Client: The target is a DUF3617 family protein from Pseudocitrobacter faecalis: MKRVKLAAILAFTLAGSHSAMALDIQPGEWVTDHNGKTKVTCYDAAAIKHLKEMKKGKKIKAGKCVTDIKDNSSTHQNTETYCKTPDKEFLIAMDMTKTSETEVKIKVKMDITLDGKTSSAEEEMVQKFVSAQCTAPSKSTAK

The starting binder is this nanobody: DVQLVESGGGLVQPGGSLRLSCAASESDDPFYFGAWYRQGPGEQRELVAVIFGSDIEFYADSVKGRFTISRDNAKNMVYLLMSNLRPEDTAVYYCNRGLDDPWGQGTQVTVSS

Here is the predicted structure of the unmutated complex.
Amino acid sequence: MKRVKLAAILAFTLAGSHSAMALDIQPGEWVTDHNGKTKVTCYDAAAIKHLKEMKKGKKIKAGKCVTDIKDNSSTHQNTETYCKTPDKEFLIAMDMTKTSETEVKIKVKMDITLDGKTSSAEEEMVQKFVSAQCTAPSKSTAK
Amino acid sequence: DVQLVESGGGLVQPGGSLRLSCAASESDDPFYFGAWYRQGPGEQRELVAVIFGSDIEFYADSVKGRFTISRDNAKNMVYLLMSNLRPEDTAVYYCNRGLDDPWGQGTQVTVSS
Repeated sequence: MKRVKLAAILAFTLAGSHSAMALDIQPGEWVTDHNGKTKVTCYDAAAIKHLKEMKKGKKIKAGKCVTDIKDNSSTHQNTETYCKTPDKEFLIAMDMTKTSETEVKIKVKMDITLDGKTSSAEEEMVQKFVSAQCTAPSKSTAK
Repeated sequence: DVQLVESGGGLVQPGGSLRLSCAASESDDPFYFGAWYRQGPGEQRELVAVIFGSDIEFYADSVKGRFTISRDNAKNMVYLLMSNLRPEDTAVYYCNRGLDDPWGQGTQVTVSS
């Protein structure tokens, strides 16, 4: 028994504006300065493929969460992730804007509700391109 | 059945630092959440910091610039480095690795004034 992901994109059919377009991140090493700390991110081929599969209007369910792809174009991606459990609710809005070929601005707003009380926080950060080759592995440890 | 064990709390002077650790037995959360919450005396539990996705870090306004969340997914660990501690940071601190995780016992942080 296995499951097969049928995320086939009809590259031939352009009617209905099937957005094969996605946030156009140059592959390679990017850095973020946040809270006095420099963080390195590697956008490798797998990460880029994943970004292209997040089509506008798609809802992705994972566990207790649903991610709604509100926009995904060459310069902009906006998602909202909603998660609900018996004692917690999460709403995460993420906005990624490509401000140049080497710069992406990220805005994140998180609302969390614990026992009926909602707390909110916002973060803004900028990722900047450094190199086409990554010096550190980007992927999570898989199996 | 995830078990969460918080550790690293203690008594510290204002301006001091502590590093909290969170051990989780296992998590199937596809978003790879790591979060710290705290509950002060007589208060409801509140969010302190979150790390998720490609290590996007998110902080409550009261701790921005002073606290750093991090994680080691290979070891199922989440950490909170607390710097420049203030009396109002006195609380029991709790971690989560997933949204439906049960609460652990927490670890007490006391900042003496």

Where does it sit?

Consultant: Mostly across the target's strands, covering hydrophobic Phe90, Val108, Met110, Ile112 and Leu114, with lysines and glutamates nearby. Numbering is sequential along each chain, with no antibody scheme. The structures are computed, so every effect on binding is a prediction rather than a measurement.

Client: What does F52V do in the binder's CDR2?

Consultant: Phe52 rests against target Met110. The replacement is predicted to be harmless, but brings no gain, so the starting design remains the baseline. The pose shifts and Val52 meets target Leu10, while binder Ile56 reaches target Val108 and binder Glu57 pairs with target Lys39. These contacts may offset the missing ring.

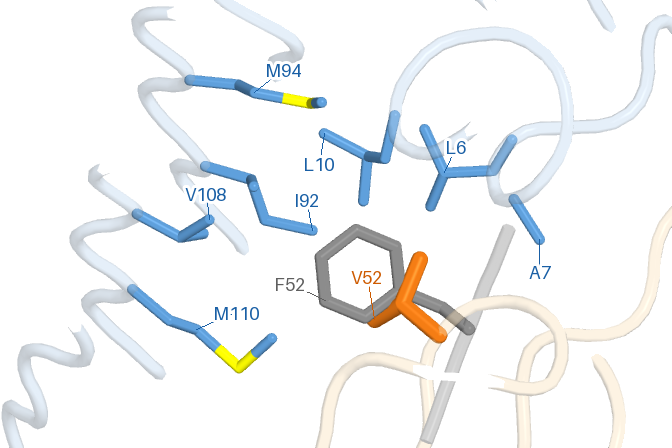
F52V, with the old side chain gray, the new one orange, and target residues including Leu10 and Met110 blue. In every panel, a dashed line is a polar contact in that particular model; the text goes by what most predictions agree on, which may be fewer bonds.

Client: And F58L, in the same loop?

Consultant: Phe58 spans target Val108 to Met110 and Ala121 to Glu123. Predicted binding is stronger, and this variant becomes the baseline. Leu58 keeps those contacts except Lys109 and Met110. In the framework, Glu46 gains a salt bridge to target Lys117 and Leu47 a backbone hydrogen bond to target Ser119, though binder Asp55 leaves target Lys39. A smaller hydrophobic side chain may let the framework settle closer.

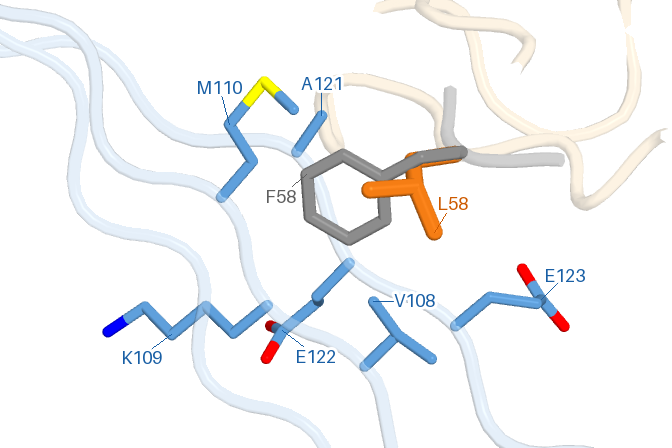
F58L beside target Val108 to Met110 and Ala121 to Glu123.

Client: What about S54D, also in CDR2?

Consultant: Ser54 has no lasting contact with the target. Aspartate is predicted to be helpful and is carried forward. Asp54 lies against target Lys39 and forms a backbone hydrogen bond with it, while binder Leu47 adds packing against target Ser119 and Ser120. A negative charge probably suits the neighboring lysine.

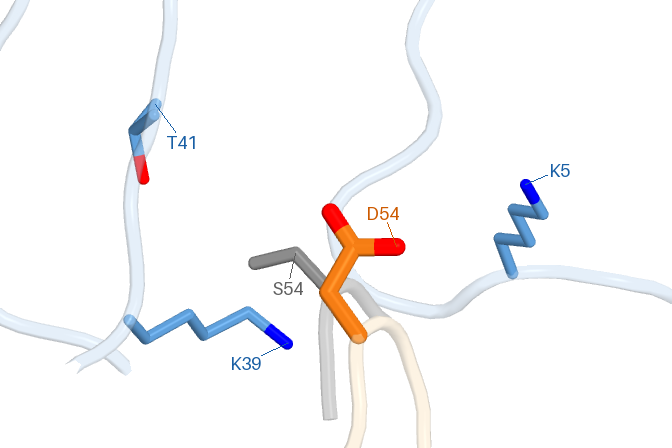
S54D with target Lys5, Lys39 and Thr41.

Client: How does L99Y fare in CDR3?

Consultant: Leu99 makes a backbone hydrogen bond to target Lys88. With tyrosine, predicted binding is weaker, so leucine stays. Tyr99 keeps that bond and also touches target Lys64, Thr85 and Phe90. The contacts don't explain the loss, though the larger, more polar side chain may fit less comfortably.

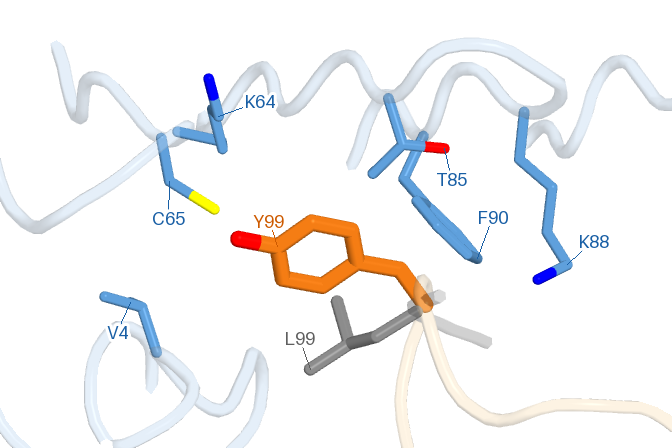
L99Y among target Lys64, Thr85, Lys88 and Phe90.

Client: What happens with L58H and Y59H together in CDR2?

Consultant: In this baseline, Leu58 touches target Val108, Met110 and Ala121 to Glu123, and Tyr59 bonds backbone to backbone with target Glu122. The pair is predicted to be harmful and is dropped. His58 retains Ala121 and Glu123, hydrogen bonding to the latter, but His59 disengages. The pose shifts, creating some contacts elsewhere but separating binder Phe33, Tyr37 and Gln44 from target Met110, Ile112 and Lys117, respectively. Lost hydrophobic packing and backbone pairing are plausible causes, but neither replacement can be blamed alone.

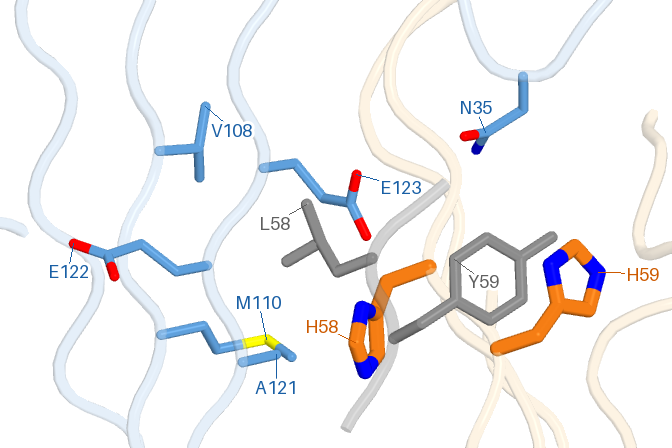
L58H and Y59H with target Val108, Met110 and Ala121 to Glu123.

Client: What does Y32V do in CDR1?

Consultant: Tyr32 only grazes target Ala7. Predicted binding is about the same, and the baseline stands. Val32 grazes Ala7 too. Around target Lys39, binder Asp55 gains a backbone hydrogen bond as Asp54 loses its packing, possibly an even trade.

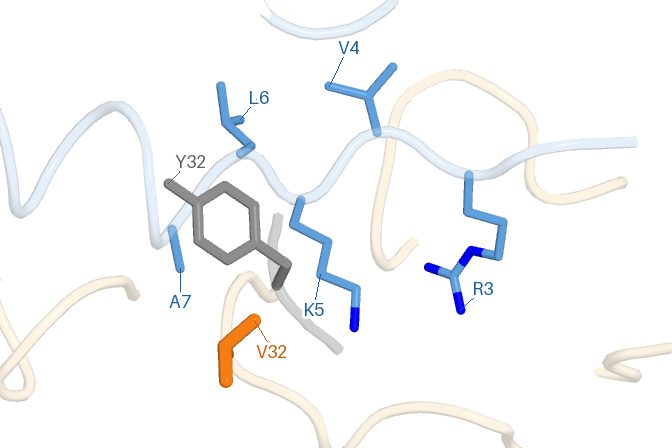
Y32V near target Arg3 to Ala7.

Client: And Y32L?

Consultant: Again the starting point is tyrosine's faint contact with target Ala7. Leucine is predicted to be harmless, without displacing the baseline. It brushes target Lys143, and binder Leu99 picks up target Thr85, apparently to little effect.

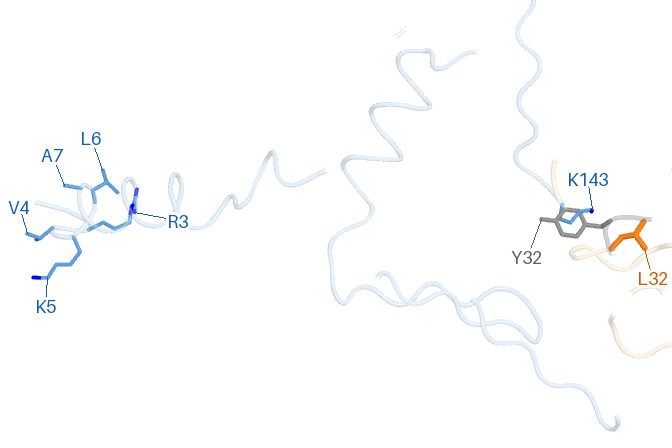
Y32L with target Arg3 to Ala7 and Lys143.

Client: What about the isomer, Y32I?

Consultant: Replacing the same tyrosine at the edge of target Ala7 leaves predicted binding essentially unchanged, so Tyr32 stays. Ile32 finds no stable partner, while binder Leu99 again meets target Thr85. The Ala7 contact seems dispensable.

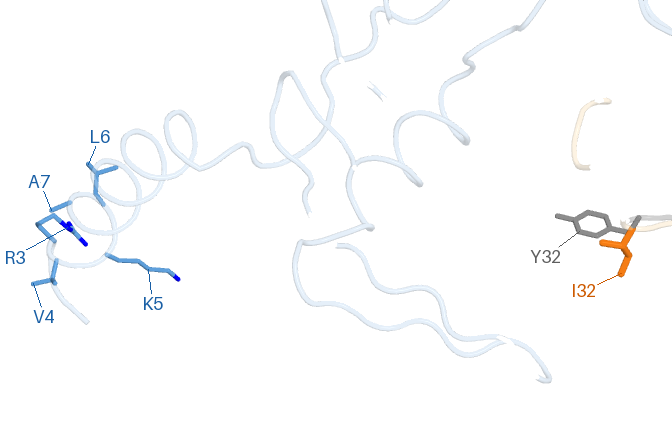
Y32I alongside target Arg3 to Ala7.

Client: And Y32M?

Consultant: Against tyrosine, with its light touch on target Ala7, methionine is predicted to be neutral and is not adopted. Met32 does pack against target Ala7 and Ala8, and the exchange between binder Asp54 and Asp55 recurs. Since all these side chains fare alike, position 32 probably contributes little.

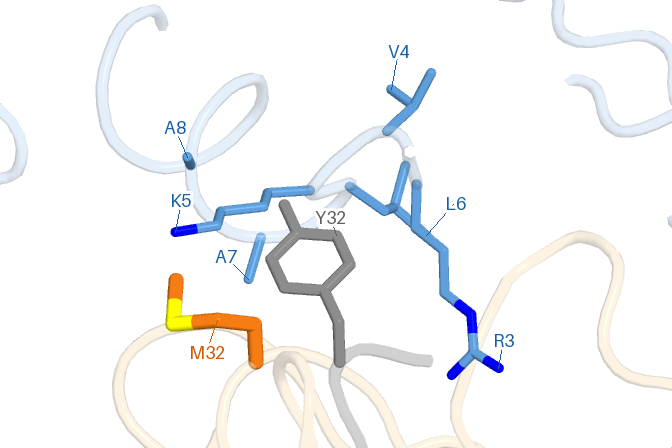
Y32M with target residues including Ala7 and Ala8.

Client: How about D100V in CDR3?

Consultant: Asp100 lies against target Lys64 and Thr85, forming a salt bridge with the lysine. Predicted binding weakens, and the variant is set aside. Val100 keeps only Thr85, and binder Leu47 loses its packing along target Ser119 to Ala121. New hydrogen bonds elsewhere, to target Lys39 and Lys88, apparently don't compensate. The cost could come from the lost charge pair, the disturbed framework packing, or both.

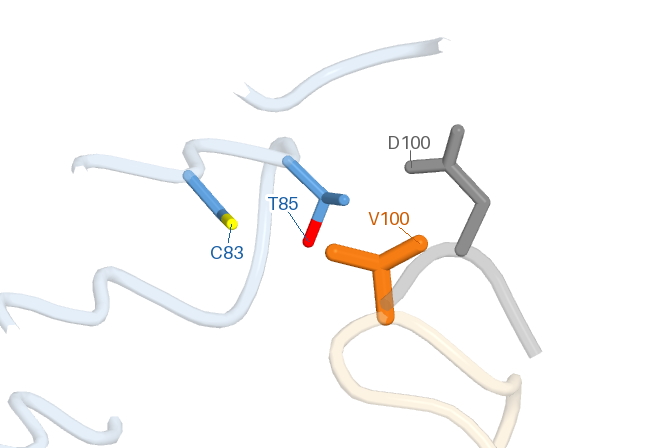
D100V near target Cys83 and Thr85, with the old binder laid onto the new pose.

Client: What does N96Y do in that loop?

Consultant: Asn96 just reaches target Lys88. This replacement is predicted to be harmful, so asparagine remains. Tyr96 rests against Lys88, but the pose shifts. Binder Leu47 leaves target Ser120 and Ala121, and binder Asp54 loses its backbone bond to target Lys39. Although the binder's own Lys64 gains a salt bridge with target Glu123, accommodating the ring seems to cost more than it returns.

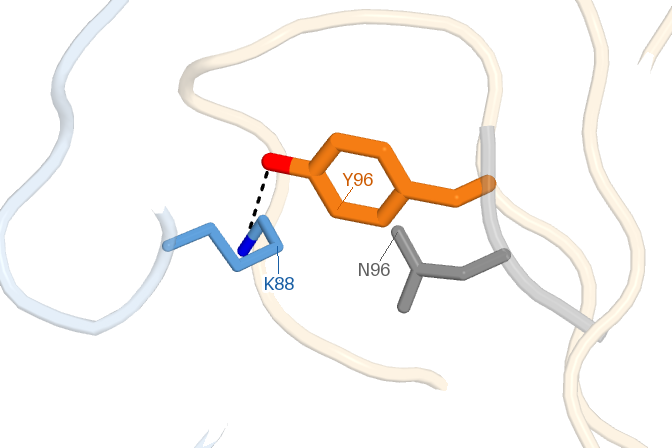
N96Y beside target Lys88.

Client: Back in CDR2, what about F52R?

Consultant: Phe52 now touches target Val108. Predicted binding holds level, and the baseline is unchanged. Arg52 also touches Val108, perhaps through the hydrocarbon part of its side chain. Binder Phe31 gains target Ala62, while binder Asp54 stops packing against target Lys39. As with valine, the ring appears unnecessary.

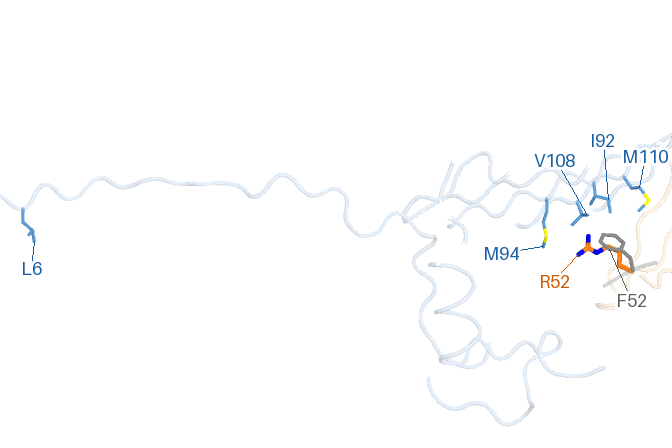
F52R among target Ile92, Met94, Val108 and Met110.

Client: What comes of P30S in CDR1 with G53N in CDR2?

Consultant: Neither Pro30 nor Gly53 holds a contact with the target in the baseline. Together the replacements are predicted to be helpful, and both are kept. Neither new residue engages the target, and binder Phe52 and Asp100 lose packing against target Val108 and Thr85, respectively. Contacts therefore don't explain the gain. Altered loop shape is possible, since proline and glycine have unusual backbone preferences, but the credit can't be divided.

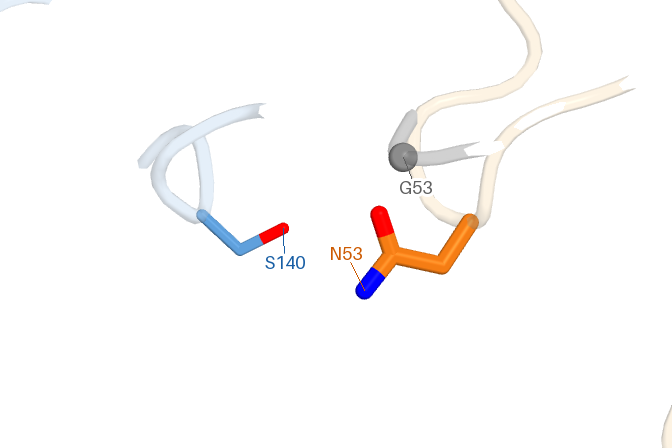
G53N with target Ser140.

Client: And D100S in CDR3?

Consultant: Asp100 still touches target Lys64 and forms its salt bridge. Serine is predicted to be harmless, though the baseline keeps aspartate. Ser100 has no persistent contact, and binder Leu99 loses its backbone bond to target Lys88. The salt bridge thus looks dispensable here. Valine's penalty may owe more to its branched, hydrophobic shape, although the baselines differ.

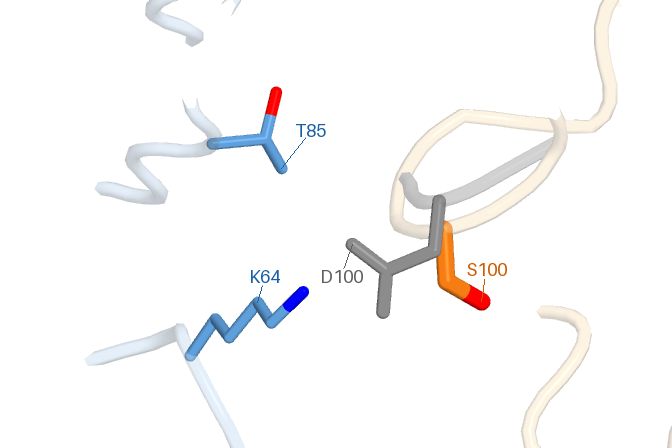
D100S near target Lys64 and Thr85.

Client: What does D29S do in CDR1?

Consultant: Asp29 has no regular partner on the target. Predicted binding is much the same, and the replacement is not retained. Ser29 has no partner either, which probably explains the indifference.

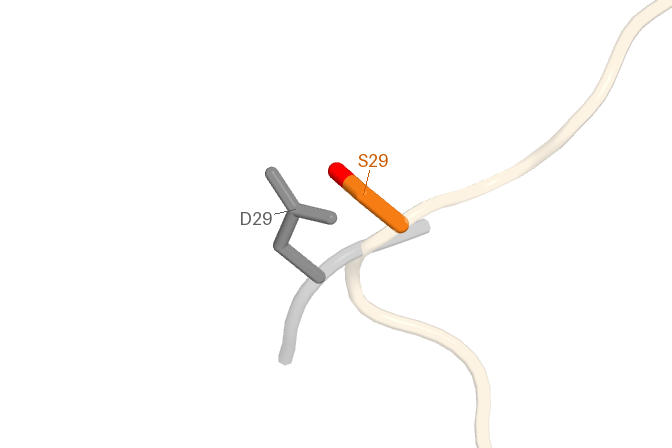
D29S, with no target residue close enough to draw.

Client: Which design comes out best overall?

Consultant: The one carrying P30S, G53N, S54D and F58L. Its predicted binding is far stronger than the starting design's, and its interface is modelled with confidence: DVQLVESGGGLVQPGGSLRLSCAASESDDSFYFGAWYRQGPGEQRELVAVIFNDDIELYADSVKGRFTISRDNAKNMVYLLMSNLRPEDTAVYYCNRGLDDPWGQGTQVTVSS

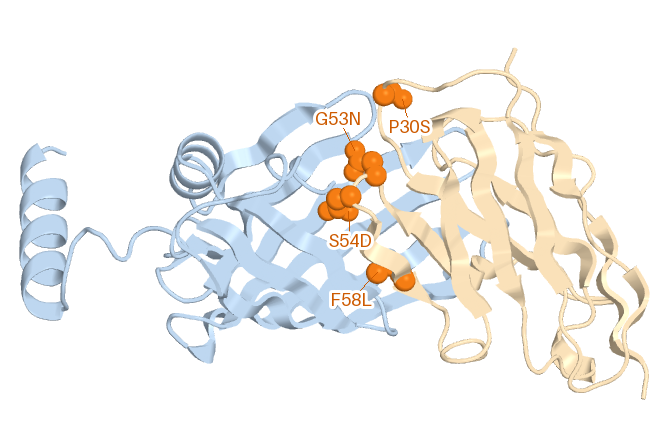
The whole final complex, with the target pale blue, the binder pale orange, and side chains that differ from the start as orange spheres.

Client: So what does this target want from a binder?

Consultant: The predictions favor a hydrophobic center. Binder Phe33, Tyr37, Leu47 and Val50 together cover target Phe90, Met110, Ile112 and Leu114, though no variant tests them directly. In CDR2, they favor leucine over phenylalanine at 58, against target Val108 and Ala121 to Glu123, with the backbone of binder Tyr59 paired to target Glu122. They also favor aspartate at 54, which ends up in a salt bridge with target Lys39, and binder Ser30 with Asn53, for unclear reasons.

In CDR3, they favor leucine at 99, by target Phe90, and a small polar or acidic residue at 100. Binder positions 29, 32 and 52 tolerate the replacements tried. They disfavor tyrosine at 96 or 99, valine at 100 and paired histidines at 58 and 59, and they suggest avoiding local gains that loosen binder Leu47 from target Ser119 to Ala121.